Designing a nanobody against a cyanobacterial TIGR03792 family protein

The site on this cyanobacterial TIGR03792 family protein posed a mixed chemical problem. An alanine-rich helix offered a low, nonpolar surface, while nearby tryptophans and aliphatic side chains lay among carboxylates. A binder had to cover the hydrophobic parts without leaving buried polar groups unpaired.

Target sequence: MVIEFLRIEVTAQYREQYLQLDREIWTTALAKCPGFISKEVLLNPNKPAEVILIIRWASREEWKSTSCQLLAEVEAQFALATGSIHHQIIESVEYQVIAQ

Starting nanobody: EVQLVESGGGVVQPGGSLRLSCAASGFTDDFDIMYWYRQAAGIERELIASIVTGGKSLYVDSVKGRFTISRDNSENTMYLQMNSLRAEDTGLYYCARFPLDPDRPSTYPDRENLYWGQGTLVTVSS

Computed backbone of the complex, before any changes:
């Protein structure tokens, strides 16, 4: 199992709207992808302009096999829907999950 | 070296038409998203249209029905046909390109990795 960790900076005033669009567009699309397990959204109460996404994939191979056509269509839709809402990936990390 | 070069901007009266071009060179990726953005004085750039490899295009409501994005892959050129121009369409128009790669570091595209042209000015005035 592999985890995508994304730290996203987003305008605090529009964070709730950003998360609604992210759920409707990105989460909906990812839920249909082979190997997608789950997506969790983390909010730090002391950082109102920050969102963390935790995306779990069954394998790195399945994660990387997601169609470029699908990703492009989802991003194009998301970019138009979010409009002028500032959002930026400020950290992106891959983790391998190991048993303890 | 990768480049995006816009052309076709100018001065036009309200109700007029312009066709913008974006010539792309130096790109080796087979798949991308291409965009048109515009920037009025004193505000941030706004996305107005996008086109994905394979030809699907999307528009913001303010230009839908008036603007048409298209691309000619044989000439590596994207176009924006702008009809029924209005004063509020005045601004600097940028093309942008996001190459998509299966080996990308994240599922979400990082917009800081966009390639940008230098812009072409459109002035709609009577």
């Amino acid at each position: 199992m592999v985890i995508e960790f994304l730290r996203i900076e987003v305008t605090a005033q529009y964070r709730e709207q950003y998360l609604q669009l992210d759920r409707e567009i990105w989460t909906t699309a990812l839920a249909k992808c082979p190997g997608f397990i789950s997506k969790e959204v983390l909010l730090n109460p002391n950082k109102p302009a920050e969102v963390i996404l935790i995306i779990r994939w069954a394998s790195r191979e399945e994660w990387k096999s997601t169609s470029c056509q699908l990703l492009a269509e989802v991003e194009a839709q998301f970019a138009l829907a979010t409009g002028s809402i500032h959002h930026q990936i400020i950290e992106s990390v891959e983790y391998q999950v190991i048993a303890q | 070296e990768v480049q995006l070069v816009e052309s076709g901007g100018g001065v036009v009266q309200p109700g007029g038409s312009l066709r913008l071009s974006c010539a792309a060179s130096g790109f080796t990726d087979d798949f991308d998203i291409m965009y048109w953005y515009r920037q009025a004085a004193g505000i941030e750039r706004e996305l107005i249209a996008s086109i994905v490899t394979g030809g699907k295009s999307l528009y913001v409501d303010s230009v839908k029905g008036r603007f048409t994005i298209s691309r000619d892959n044989s000439e590596n050129t994207m176009y924006l046909q702008m009809n029924s121009l209005r004063a509020e369409d005045t601004g600097l128009y940028y093309c942008a390109r996001f190459p998509l790669d299966p080996d990308r570091p994240s599922t979400y595209p990082d917009r800081e990795n966009l390639y940008w042209g230098q812009g072409t000015l459109v002035t709609v005035s009577s």

All structures and binding effects here were computed, not measured. Numbering is sequential along each chain and follows no antibody scheme.

At the start, the binder's CDR1, CDR2 and framework lay along the target helix from C68 to L80. In CDR3, Y108 nestled among target L6, W26, L53 and I55 and hydrogen-bonded to D22 and K39.

Following L100->I/E112->R in round 1, the target was predicted to be bound better than by the starting design. In CDR3, I100 covered target C68 and A72 as leucine had, while R112 stayed against target Q88 and added a hydrogen bond to the I89 backbone. That bond may have helped, but the mutations were not tested separately. Both were kept.

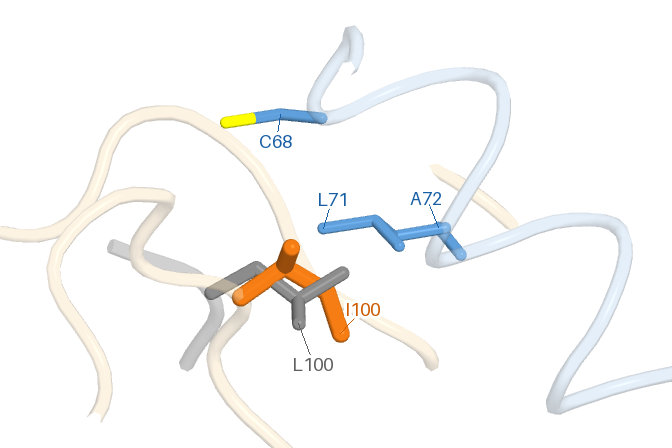
Binder L100->I beside target C68, L71 and A72, with the old side chain gray, the new one orange and target residues blue. These views use one predicted model apiece and draw its polar contacts as dashes; the text counts only contacts that most of the models share.

F31->V, in round 2, was worth a look because it improved predicted binding. This CDR1 phenylalanine had touched target C68 and Q69, whereas valine touched only C68. The contacts did not explain the gain, though a compact side chain may fit this end of the helix more easily. V31 was carried forward.

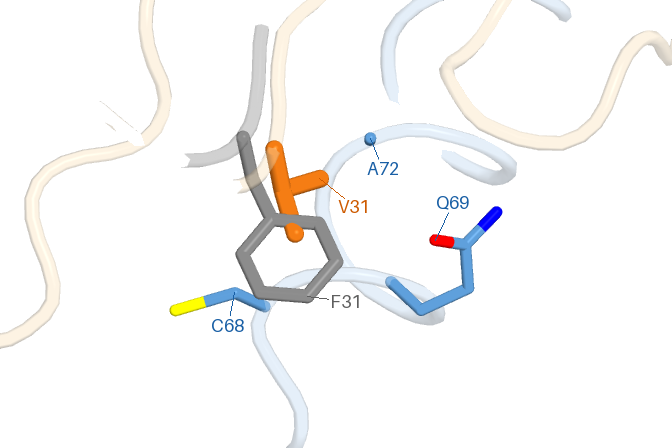
Binder F31->V beside target C68, Q69 and A72.

In round 3, the Y35->F variant was modelled as performing on par with the best design so far. Removing the hydroxyl left this CDR1 ring only grazing target A79, suggesting that the closer contact mattered little. Tyrosine stayed.

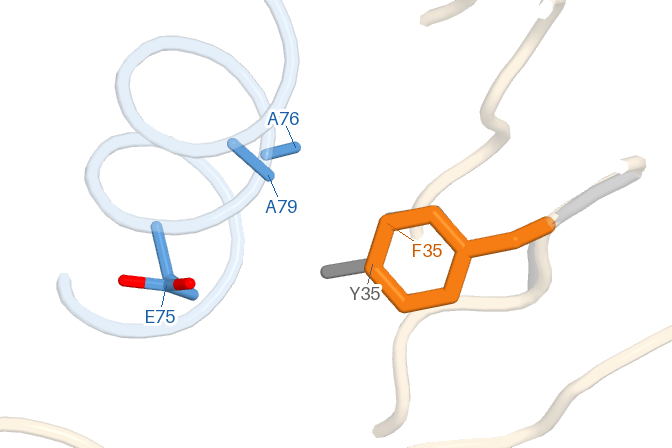
Binder Y35->F beside target E75, A76 and A79.

The sequence containing Y35->M/D103->S/T107->S, in round 4, was predicted to bind about as tightly. M35 lost target A79, and in CDR3, S103 lost a faint contact with target K64. S107 gave up threonine's packing against target W26 but kept the hydrogen bonds to E4 and W63, as a retained hydroxyl would allow. Binder F98 gained contact with target E75. None was adopted.

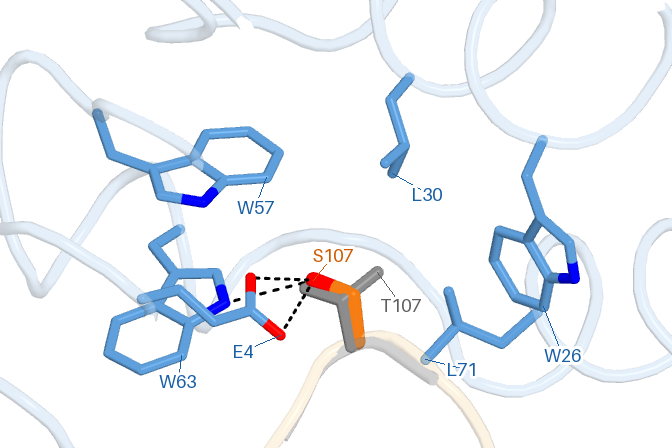
Binder T107->S among target E4, W26, W57 and W63.

Round 5 compared V52->T/P105->L/P109->G with the best design so far, and its computed binding was better. In CDR2, threonine preserved valine's packing against target A72 and E73 and added a hydrogen bond to Q69, although binder T53 lost its backbone bond to that residue. In CDR3, L105 settled against target S92, which proline had only brushed. G109 traded proline's packing against target W26 and E75 for a backbone hydrogen bond to E75, plausibly through the amide hydrogen that proline lacks. All three were kept, with the credit unresolved.

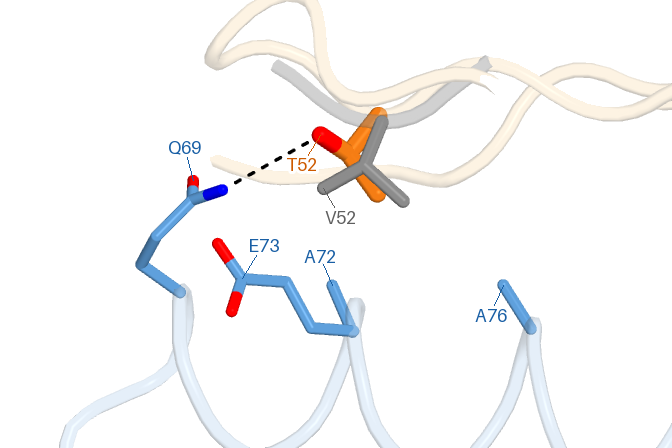
Binder V52->T beside target Q69, A72, E73 and A76.

Following S50->V/G109->Y in round 6, predicted binding was worse. V50 in CDR2 reached target A76 and L80, where serine had only skimmed A76. Y109 lay against target W26, L71 and E75 and bonded to the A72 backbone, but glycine's bond to E75 disappeared. Binder I33, Y35 and I100 also lost helix contacts, suggesting that the added bulk disturbed the fit. Both mutations were dropped.

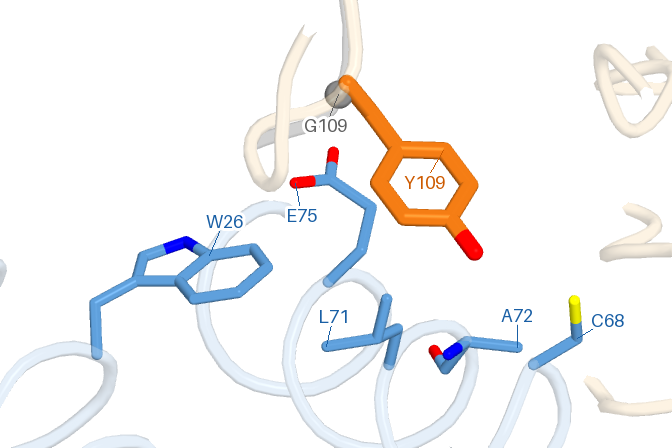
Binder G109->Y among target W26, L71, A72 and E75.

V31->L, in round 7, merited attention because it impaired predicted binding. Leucine touched target C68 just as valine had. Elsewhere, binder I100 and L105 lost target L71 and S92, respectively, while binder K56 gained a salt bridge to target E73. The longer side chain may have shifted the neighboring loops. Valine stayed.

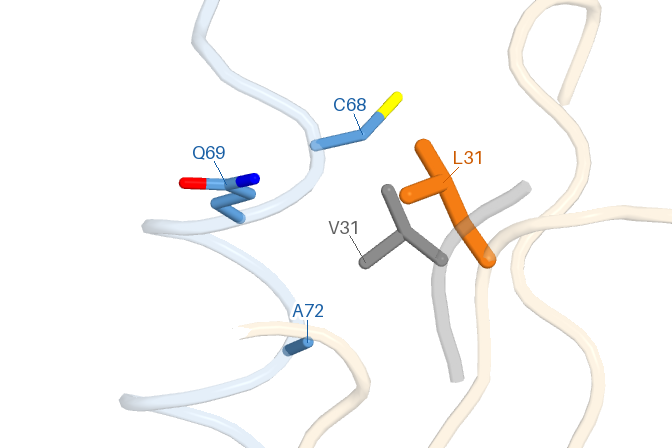
Binder V31->L beside target C68, Q69 and A72.

In round 8, the I100->Q variant was predicted to perform far worse than the best design so far. Isoleucine had covered target C68, L71 and A72, whereas glutamine held no lasting contact, and binder I33 and Y35 changed partners along the helix. A polar amide probably could not replace a hydrocarbon on this nonpolar patch. Isoleucine stayed.

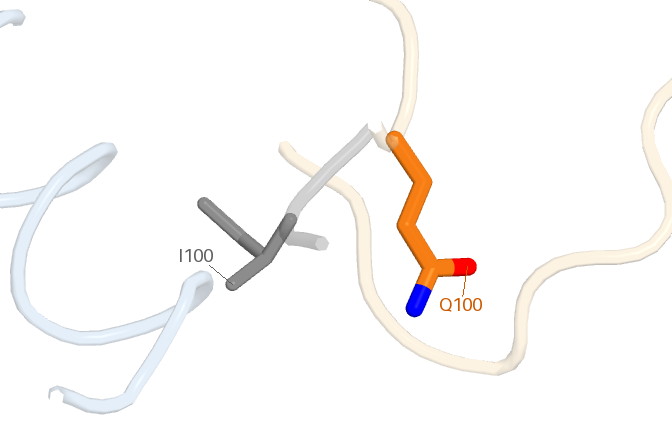
Binder I100->Q, with the old binder superimposed on the new pose.

The sequence containing R104->Y/R111->H, in round 9, bound with roughly unchanged tightness in the model. In CDR3, Y104 kept arginine's contacts with target K64 and L71 and added packing and a hydrogen bond at W63. H111 bonded to target E75, which arginine had only grazed. Binder V60 and I100 lost target L80 and L71, perhaps offsetting those gains. Neither mutation was kept.

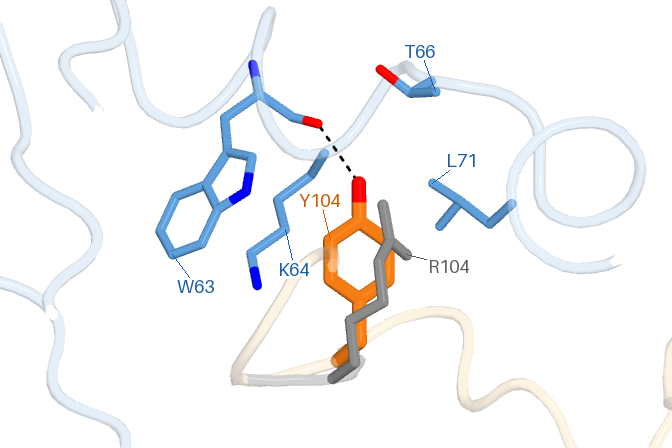
Binder R104->Y beside target W63, K64, T66 and L71.

Round 10 set Y35->K/L58->I/L105->Y against the best design so far, and its predicted binding was far worse. K35 exchanged packing against target A79 for a salt bridge to E75, I58 in CDR2 lost target Q77, and Y105 left target S92. CDR3 rearranged, with P102 taking over R104's contacts and G109 losing its bond to target E75. Lysine may have competed for that carboxylate, but no mutation could be blamed alone. All were discarded.

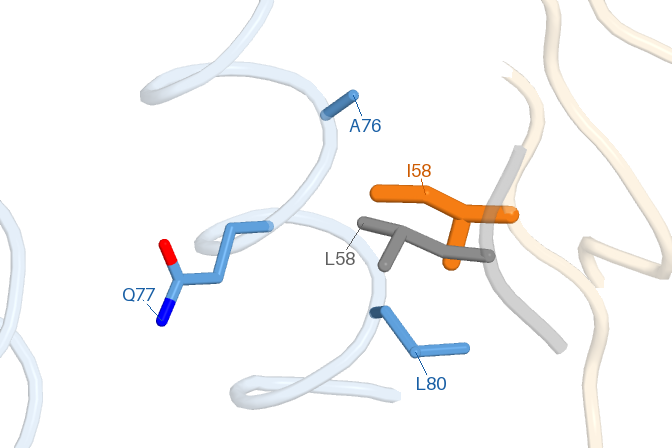
Binder L58->I beside target A76, Q77 and L80.

Following R111->Y in round 11, the target was expected to be bound about as well as before. Tyrosine turned a glancing contact with target E75 into packing and a hydrogen bond, and binder R112 gained contacts at target I89 and I90. Binder V60 and L105 lost their packing, possibly cancelling the benefit. Arginine stayed.

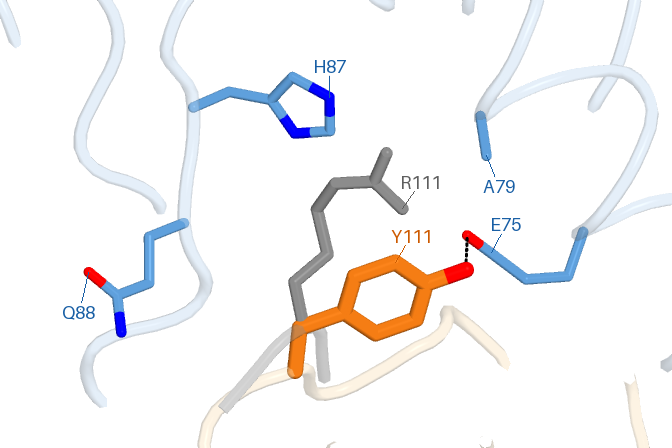
Binder R111->Y beside target E75, A79, H87 and Q88.

G109->T, in round 12, deserved a look because it weakened predicted binding. Threonine touched target E75 and bonded to it through the side chain, replacing glycine's backbone bond, while binder L105 and D110 lost target S92 and I89. This single change suggested that the loop relied on glycine's small size or backbone freedom. Glycine stayed.

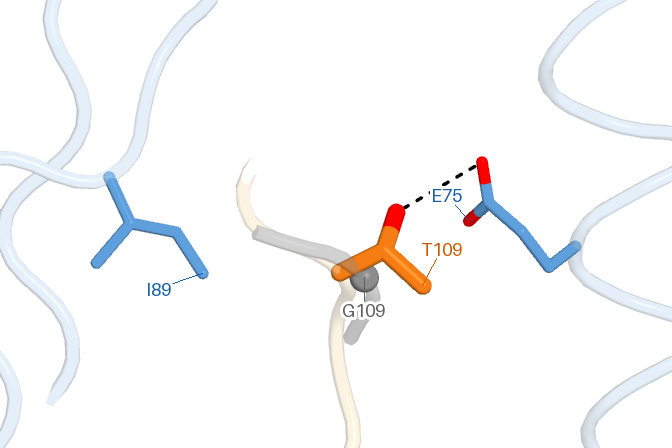
Binder G109->T beside target E75 and I89.

In round 13, the V31->Q/R111->H variant was computed to perform on par with the best design so far. Q31 kept target C68 and added Q69, and H111 again bonded to target E75. The extra contacts brought no evident gain, and glutamine's tolerance in this pair argued against a simple size rule at binder position 31. Neither was adopted.

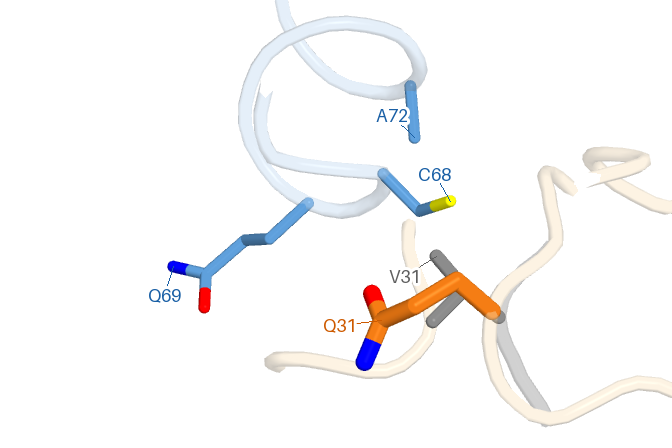
Binder V31->Q beside target C68, Q69 and A72.

The sequence containing G54->S/G109->P/R112->E, in round 14, was predicted to bind more loosely. S54 in CDR2 remained marginal to the interface, like glycine. P109 regained target W26 but lost the backbone bond to E75, and E112 lost the bond to target I89 and most contact with Q88. These reversions supported a role for the two hydrogen bonds without separating them. The set was rejected.

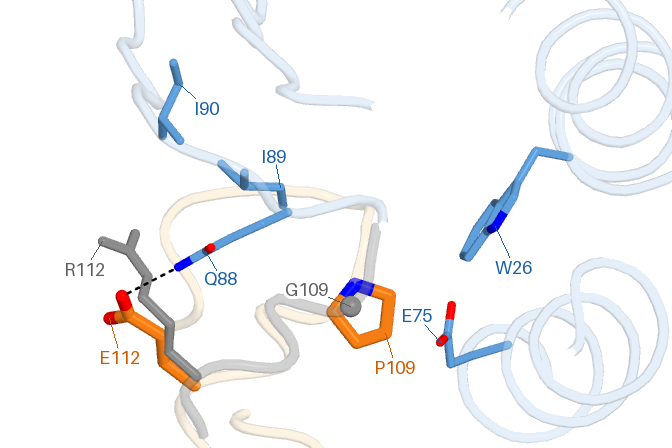
Binder G109->P/R112->E beside target W26, E75, Q88, I89 and I90.

Round 15 weighed R112->K against the best design so far, and its modelled binding was about equivalent. Lysine lost the packing against target Q88 but kept the bond to the I89 backbone, suggesting that either long, positive donor could do what glutamate could not. Arginine stayed.

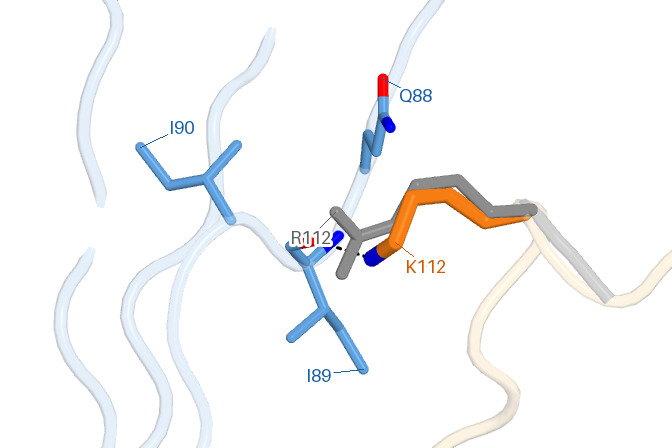
Binder R112->K beside target Q88, I89 and I90.

Following G54->S/K56->S/F98->Y in round 16, predicted binding was little changed. This time S54 hydrogen-bonded to target Q69, while the shorter S56 nearly lost target E73, and Y98 in CDR3 lost target E75. Gains and losses may have balanced. None was kept.

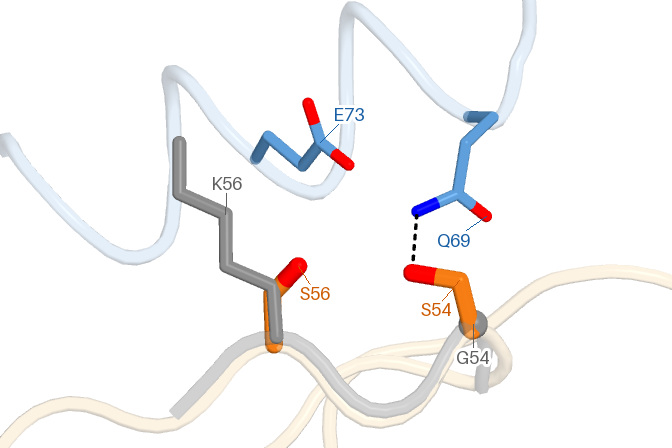
Binder G54->S/K56->S beside target Q69 and E73.

D29->F/K56->T/F98->Y, in round 17, was notable because it greatly impaired predicted binding. CDR1 position 29 had no stable target contact before or after. Binder T56, Y98 and R104 lost target E73, E75 and L71, respectively. Y98 had been tolerated in the preceding combination, so the other mutations or their interplay were suspect, but the contacts did not explain so large a drop. All were discarded.

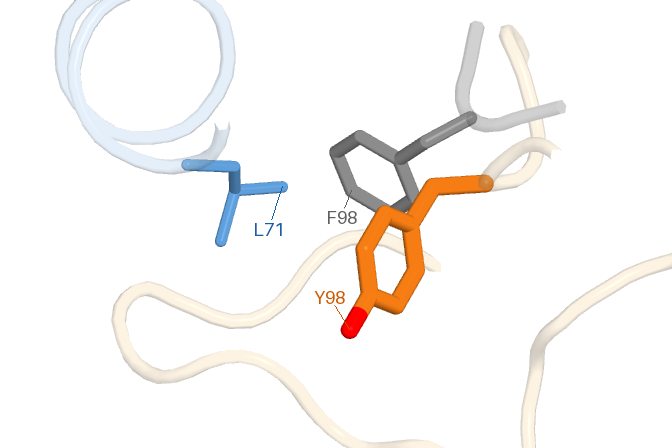
Binder F98->Y near target L71, with the old binder superimposed on the new pose.

The best design overall came from round 5 and carried F31->V/V52->T/L100->I/P105->L/P109->G/E112->R. Its predicted binding was far better than the starting design's, and its interface was modelled with confidence.

Final sequence: EVQLVESGGGVVQPGGSLRLSCAASGFTDDVDIMYWYRQAAGIERELIASITTGGKSLYVDSVKGRFTISRDNSENTMYLQMNSLRAEDTGLYYCARFPIDPDRLSTYGDRRNLYWGQGTLVTVSS

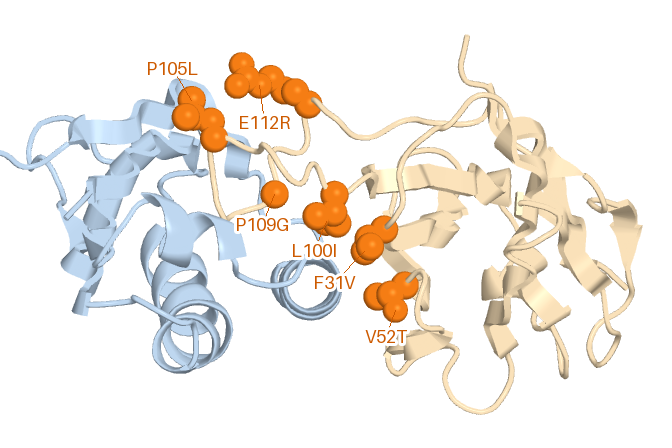
The final complex, with the target pale blue, the binder pale orange and side chains that differ from the start as orange spheres.

The predictions favored a binder that covered the target helix with nonpolar side chains, most clearly I100 over target C68, L71 and A72. Binder I33, L47, L58 and V60 extended that cover, valine was preferred to leucine or phenylalanine at 31, and T52 offered a hydroxyl to target Q69. In CDR3, the favored arrangement had a hydroxyl at 107 for target E4 and W63, glycine at 109 for a backbone bond to target E75, and arginine or lysine at 112 for the target I89 backbone. Binder Y108 looked like an anchor but was never varied.

On the binder, the predictions argued against glutamine at 100, replacing G109 and, less certainly, lysine at 35 or glutamate at 112. New contacts at 104 and 111 brought no predicted gain, so preserving helix packing and the CDR3 backbone bonds appeared to matter more than adding interactions.